# Substitutions in a minibinder against a Brevibacillus thioredoxin family protein

The target is a thioredoxin family protein from Brevibacillus.

Target sequence: MPDEQEKNTLMVFTNDMCGTCKHVITELDHVKRHYTDLRIIVVSSPIYYEEGLQVPDGVHLIRSDELMNTYLIHSVPTAMLIDREGIILATQSVSSYENIMDMIGLSAEKVS

Starting binder sequence: VISKESFRAIIRRQLAEWREAGSMTDPERRRRLRREIAESVRLIIELFRPQLGEDMFEFVREALREVGA

Predicted starting complex, target first:
């Protein structure tokens, strides 16, 4: 995996008690296949240190409640697109692959 | 933009969880959890690296050393 390649990052904020979050996580494989240069990170609120949470291959997992607090995330699932310099390009509540793809597509039009 | 205090709090919570994982008796579970925490530390640092000033480099180096990343 090219760690030094500058990429945009998609963060998807979740928690362990959220059924919609689990659905969205399974669909991140489709997002990854469409945007192969996008770094995708699931951020999960770590209430407990259980090893049950799974993410698709090539999707990364951060367990951090402090990161959610820092970005003032009050609902899950929420997707956030960040450029390689850490600037927030978009953030919105999502419930599906299509919501995520729409957010990314609109952000690309604004940046071009 | 993340404040230095918020960044430190995020990393310090990860380090506390890494240390606590050391008390797990199952060596496979301990190793897996510690690897997940170390990866989280590395990813958080990579995510915020463009925003970190030089005065944070020692903190980052020590955190990476502690988790073996």
């Amino acid at each position: 995996m090219p760690d030094e390649q500058e990429k945009n990052t998609l963060m998807v904020f979740t928690n362990d008690m959220c059924g919609t979050c689990k659905h969205v996580i399974t669909e991140l494989d489709h997002v990854k296949r469409h945007y192969t240069d996008l770094r995708i990170i699931v951020v999960s609120s770590p209430i407990y240190y259980e090893e049950g949470l799974q993410v698709p291959d090539g999707v990364h997992l951060i367990r951090s409640d402090e990161l959610m607090n820092t970005y003032l995330i009050h609902s899950v699932p929420t997707a956030m697109l960040i450029d390689r310099e850490g600037i927030i390009l978009a953030t919105q509540s999502v419930s599906s692959y299509e919501n995520i793809m729409d957010m990314i597509g609109l952000s690309a039009e604004k940046v071009s | 933009v993340i404040s230095k205090e918020s960044f430190r709090a995020i990393i310090r919570r990860q380090l506390a969880e890494w240390r606590e994982a050391g008390s797990m008796t199952d060596p496979e579970r301990r190793r897996r959890l510690r690897r997940e925490i170390a990866e989280s530390v590395r990813l958080i640092i990579e995510l915020f690296r463009p925003q970190l000033g030089e005065d944070m480099f020692e903190f980052v180096r020590e955190a990476l050393r502690e988790v073996g990343a």

Every structure here is a computed model, and every binding outcome is a prediction, not a measurement.

1. Q: What does I10K, in the binder's first helix, do?

A: Predicted binding is far weaker. Binder Ile10 rests against target Glu66 and Leu67, whereas the lysine variant has no reliable docking arrangement. This spot probably needs a nonpolar side chain, despite the acidic neighbour. The starting design remains the current lead.

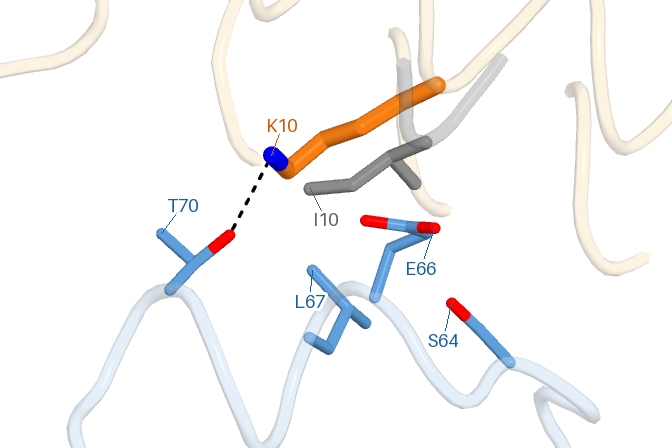
I10K beside target Ser64, Glu66, Leu67 and Thr70, with the old side chain gray, the new one orange and target residues blue. Only one of the repeated predictions is pictured each time, with dashes for its possible hydrogen bonds; the description keeps to bonds found in a majority of the models.

2. Q: How does A9H, also in the first helix, fare?

A: It ranks about level with the current lead. Binder Ala9 only grazes target Glu66, while histidine lies against it and forms a hydrogen bond. Binder Ile10 also reaches target Thr70. The added contacts bring no clear benefit, so alanine stays.

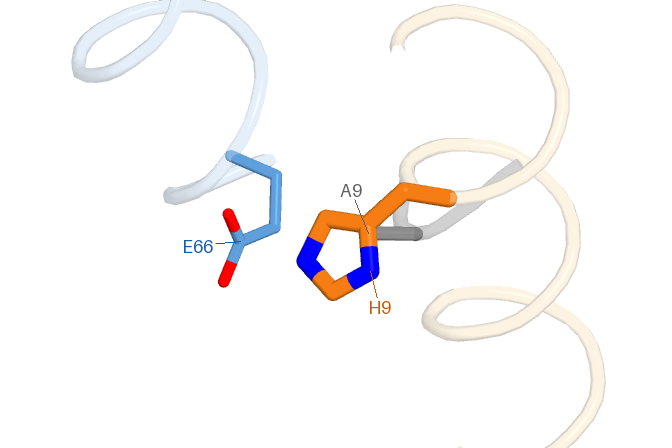
A9H next to target Glu66.

3. Q: What follows from I37V, in the second helix?

A: Predicted affinity increases. Binder Ile37 has no lasting target contact, and the smaller valine just brushes target Ile47. Elsewhere, binder Glu17 gains contact with target Pro46. Removing a carbon may let the helices settle differently, though the contacts explain little. This variant becomes the current lead.

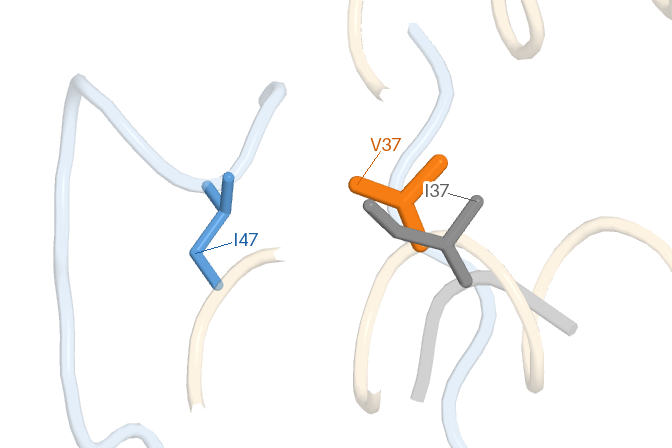
I37V near target Ile47.

4. Q: What is the effect of L47I, further along the second helix?

A: The variant ranks lower. Binder Leu47 touches target Thr9, while isoleucine meets target Met11 and Ile41, and the salt bridge from binder Glu36 to target Arg63 disappears. Branching closer to the backbone may shift the fit in this particular design. Leucine is retained.

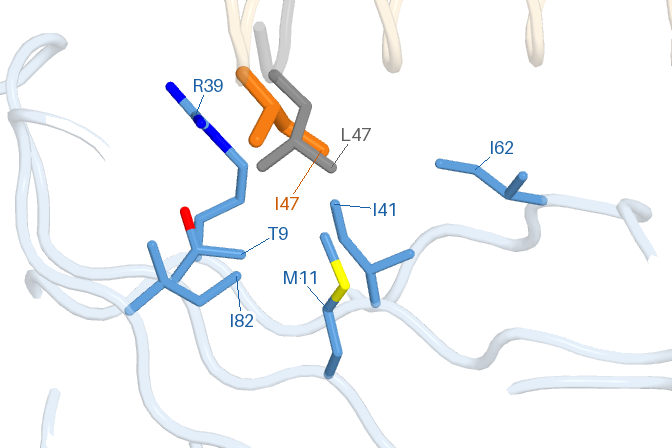
L47I among target Thr9, Met11, Ile41 and their neighbours.

5. Q: How does the complex respond to L33Q, in the second helix?

A: The substitution is predicted to destabilize it. Binder Leu33 sits against target Ile47 and Glu51, but glutamine holds neither. Binder Glu17 also leaves target Pro46, and binder Ser40 loses its hydrogen bond to the target's Arg63 backbone. A polar amide seems a poor replacement for leucine's nonpolar surface, and it is not kept.

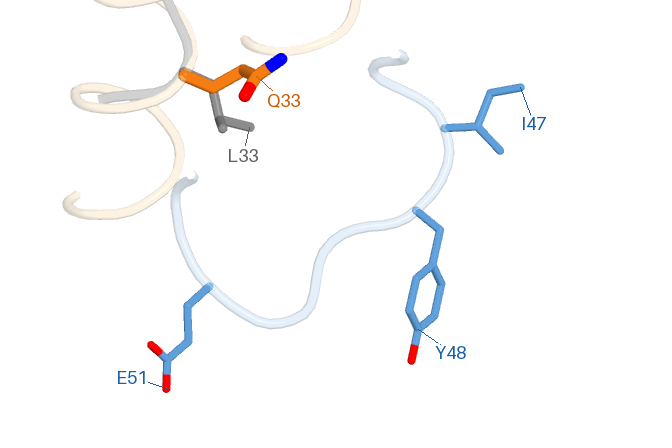
L33Q with target Ile47, Tyr48 and Glu51.

6. Q: What happens with I44N, in the second helix?

A: Predicted affinity decreases sharply. Binder Ile44 presses on Ile62, in a strand of the target, and with asparagine the binder cannot be placed with confidence. Pairing these two hydrophobic side chains probably anchors the interface. The current lead stands.

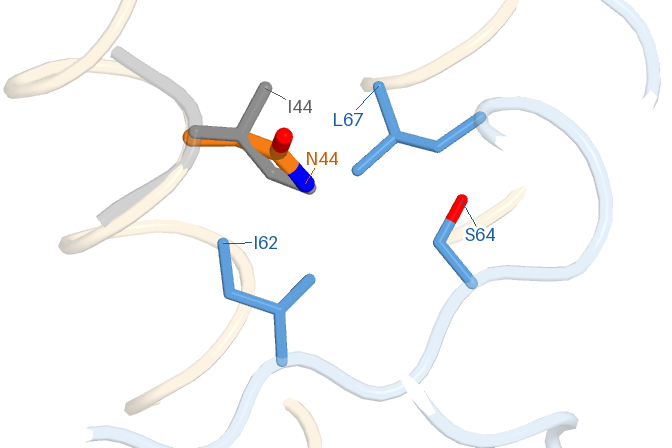
I44N facing target Ile62, Ser64 and Leu67.

7. Q: Where does L47D, in the second helix, rank?

A: It ranks far lower and is dropped. Binder Leu47 contacts target Thr9, whereas the aspartate variant yields no dependable model of the complex. Target Met11, Ile41 and Ile62 lie nearby, so the likely cost is stripping water from a charge in largely nonpolar surroundings.

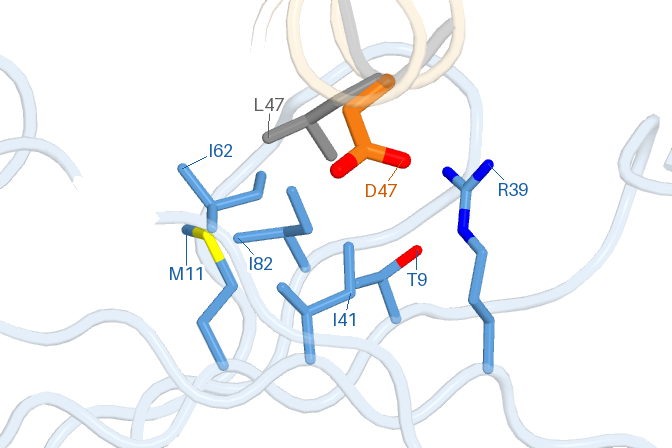
L47D, laid onto the earlier design's pose, near target Thr9, Met11, Ile41 and Ile62.

8. Q: What does the charge reversal R13E, in the first helix, do?

A: Predicted binding is stronger. Binder Arg13 leans on target Glu66. Glutamate keeps that contact and hydrogen-bonds to target Ser64 and the backbone of Asp65 and Glu66. A carboxylate suits the exposed backbone NH groups at the start of a helix, which may outweigh repulsion from target Asp65.

Binder Ser40 also switches its backbone partner from target Arg63 to Leu61, binder Leu47 meets target Met11, and binder Glu36 loses its salt bridge. The current lead now carries I37V and R13E.

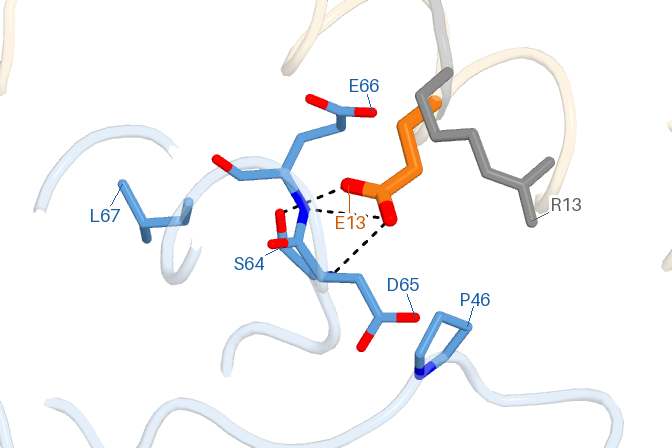
R13E beside target Ser64, Asp65 and Glu66.

9. Q: How does S6T, early in the first helix, compare?

A: Predicted binding is weaker. Both side chains touch target Thr70, but binder Ile2 loses its own contact with that residue, while binder Arg29 gains a salt bridge to target Glu51. The extra methyl may displace Ile2, though the cause is uncertain. Serine stays.

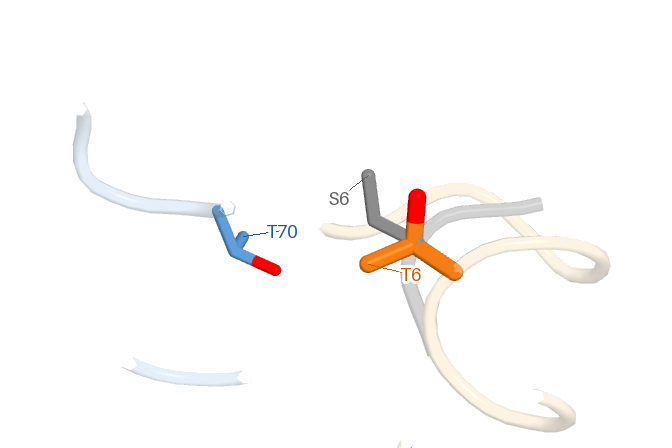
S6T next to target Thr70.

10. Q: What comes of Q51N, late in the second helix?

A: Predicted affinity is essentially unchanged. Binder Gln51 reaches target Glu85, and the shorter asparagine does not. Other contacts come and go, so this one appears dispensable or easily offset. The substitution is not carried forward.

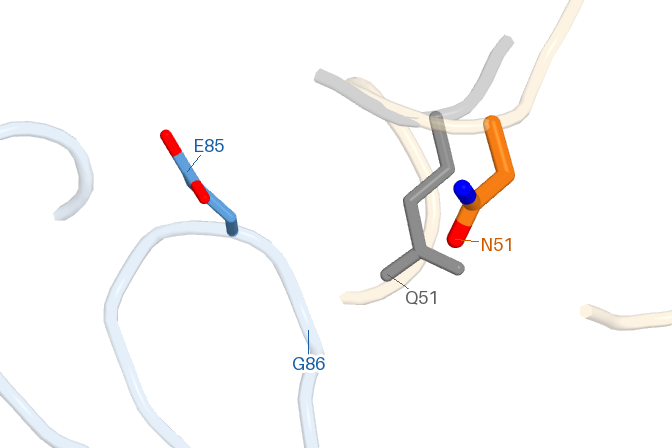
Q51N near target Glu85 and Gly86.

11. Q: What does S40F, in the middle of the second helix, do?

A: It is predicted to be severely damaging. Binder Ser40 hydrogen-bonds to the backbone of target Leu61. Phenylalanine cannot, and lies across target Ile62, Ser64 and Leu67 instead. Binder Leu43 and Ile44 both lose target Ile62, and binder Leu47 loses target Met11, suggesting that the ring props the helix away. Serine is retained.

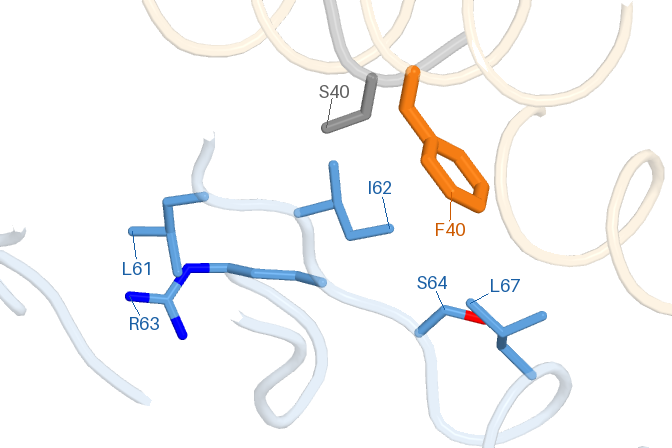
S40F with target Leu61, Ile62, Arg63, Ser64 and Leu67.

12. Q: How does F48L, in the second helix, fare?

A: It is predicted to be tolerated, without a gain. Binder Phe48 nestles against Leu67 and Tyr71 on a target helix, which leucine only skims. A smaller hydrophobic residue may suffice, or a new salt bridge from binder Arg29 to target Glu51 may compensate. The current lead keeps phenylalanine.

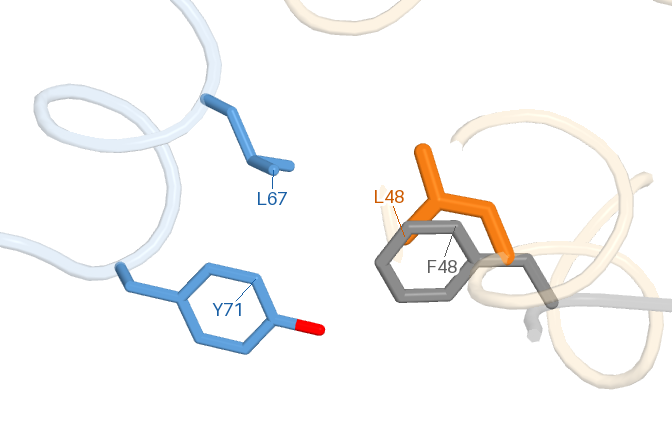
F48L facing target Leu67 and Tyr71.

13. Q: What is the effect of E17W, in the first helix?

A: The ranking hardly moves. Binder Glu17 lies against target Pro46 and Ile47, while tryptophan meets Pro46 and Tyr49. The large ring seems to exchange one contact for another of similar value, and it is not adopted.

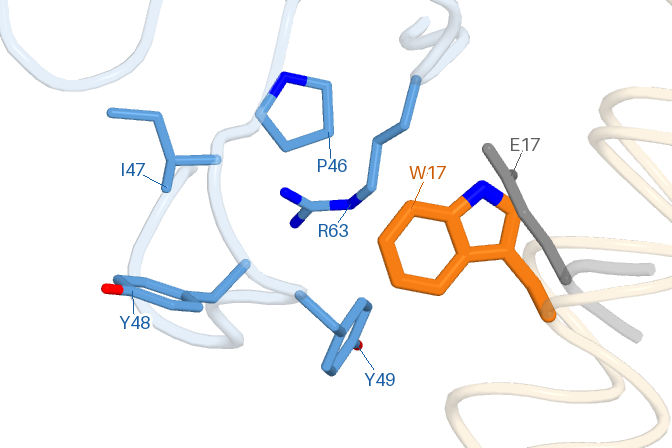
E17W beside target Pro46, Ile47, Tyr48 and Tyr49.

14. Q: What happens with V1S, at the binder's N-terminus?

A: It is predicted to be advantageous. Binder Val1 makes only glancing contact with target Gly86, and serine has no steady partner. Farther away, binder Glu17 gains target Arg63, and binder Arg29 forms a salt bridge with target Glu51. That bridge also appears in variants that rank no higher, so the contacts leave the gain unexplained. V1S joins I37V and R13E in the current lead.

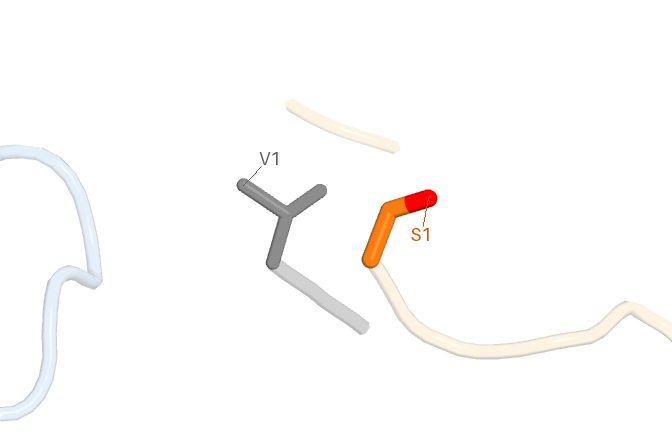
V1S, with no target residue close enough to be drawn.

15. Q: How does L47I behave in this current lead?

A: Predicted binding is about the same. Binder Leu47 touches target Met11, and isoleucine adds target Thr9, Arg39 and Ile41. Meanwhile, binder Glu17 loses target Ile47 and Tyr48, perhaps cancelling any benefit. Given its earlier lower rank, this substitution seems to depend on the surrounding sequence. Leucine stays.

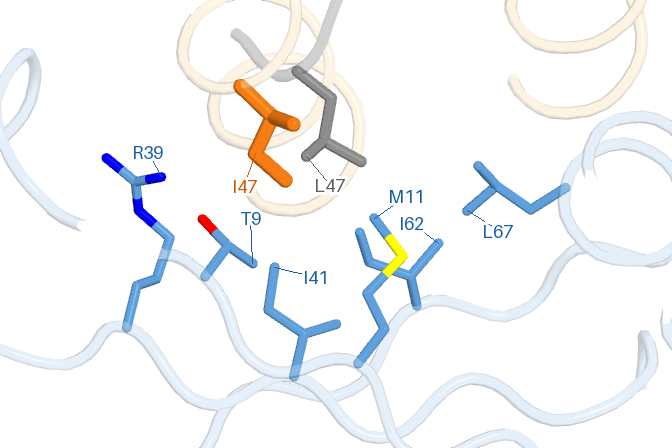
L47I among target Thr9, Met11, Arg39 and Ile41.

16. Q: Where does S6R, in the first helix, rank?

A: It roughly ties with the current lead and is not kept. Arginine rests on target Thr70, which binder Ser6 scarcely reaches here. Binder Arg32 and Glu36 gain salt bridges to target Glu51 and Arg63, respectively. Since arginine is accommodated, size alone is unlikely to explain the threonine result.

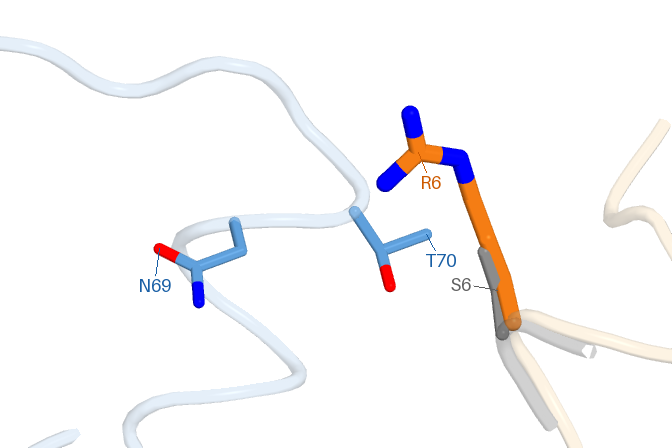
S6R near target Asn69 and Thr70.

17. Q: What follows from L47K, in the second helix?

A: Predicted affinity decreases. Binder Leu47's contact with target Met11 gives way to a lysine hydrogen bond with target Thr9, and binder Glu17 loses target Tyr48 and Arg63. Lysine's long, flexible chain may suit this nonpolar patch more than aspartate does, but it apparently cannot replace leucine's packing. The current lead is unchanged.

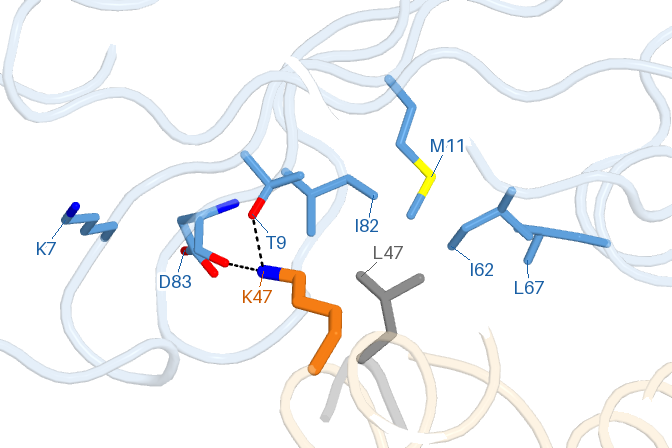
L47K with target Lys7, Thr9, Met11 and their neighbours.

18. Q: What does E46D, in the second helix, do?

A: It is predicted to be neutral. Binder Glu46 forms a salt bridge with target Arg39, while the shorter aspartate only brushes target Met1 and Arg39. The bridge probably contributes little, as is common for ion pairs exposed to water. Glutamate remains.

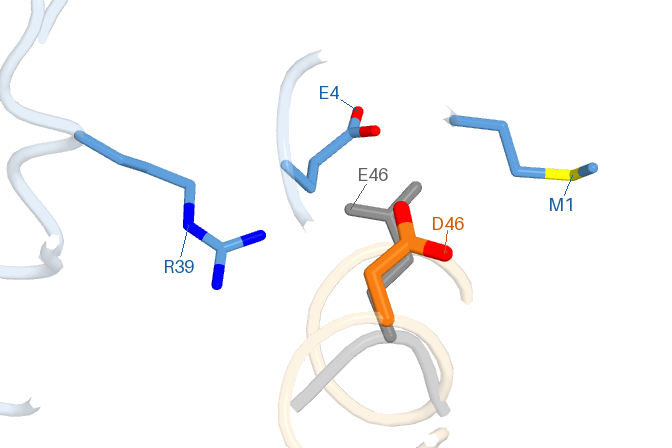
E46D near target Met1, Glu4 and Arg39.

19. Q: How does L33Y, in the second helix, compare?

A: Predicted affinity holds steady. Binder Leu33 sits against target Ile47 and Glu51, whereas tyrosine lightly touches Pro46 and Ile47. Binder Glu17 loses contacts, but binder Leu43 and Leu47 gain target Ile41 and Thr9, respectively. These shifts may balance, with the ring supplying nonpolar surface that glutamine lacks. Leucine is kept.

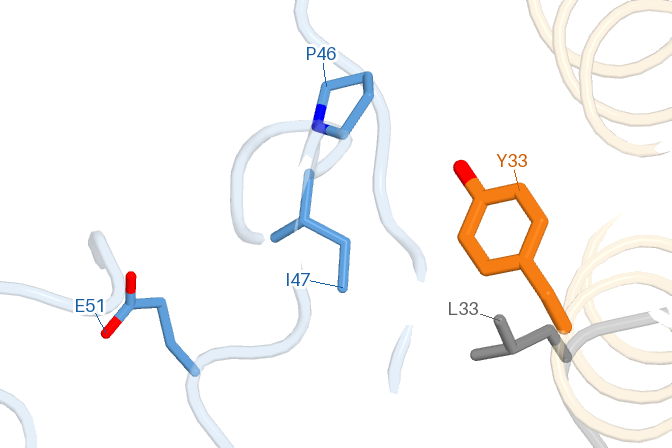
L33Y beside target Pro46, Ile47 and Glu51.

The best design overall carries V1S, R13E and I37V. It ranks far higher than the start, and its interface is modelled with confidence.

Final binder sequence: SISKESFRAIIREQLAEWREAGSMTDPERRRRLRREVAESVRLIIELFRPQLGEDMFEFVREALREVGA

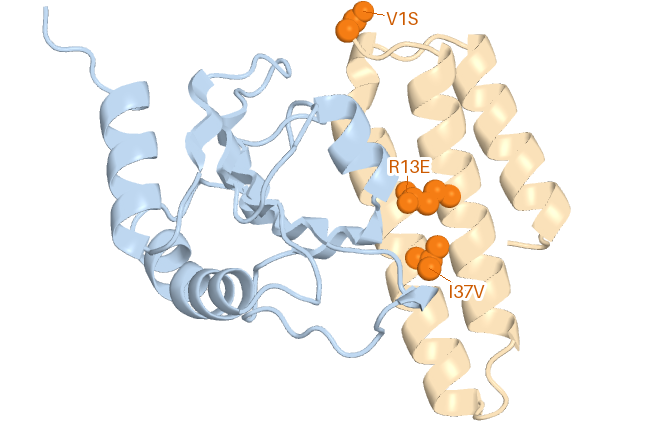
The final complex, with the target pale blue, the binder pale orange and the side chains changed by V1S, R13E and I37V as orange spheres.

Against this target, the predictions favor a hydrophobic centre: binder Ile10 on target Glu66 and Leu67, binder Leu43 and Ile44 on target Ile62, and binder Leu47 on target Met11. Binder position 48 accepts phenylalanine or leucine near target Tyr71, and position 33 accepts leucine or tyrosine near target Ile47.

They also favor polar side chains that reach the target's backbone: binder Glu13 at target Asp65 and Glu66, and a small Ser40 at target Leu61. Binder Gln14 does likewise at target Arg63, though it is never varied. Binder Ser1 and Val37 are preferred for less evident reasons.

The predictions disfavor charge at binder positions 10 and 47, polar amides at 33 and 44, a bulky ring at 40 and threonine at 6. Extra contacts around the rim do not by themselves strengthen predicted binding.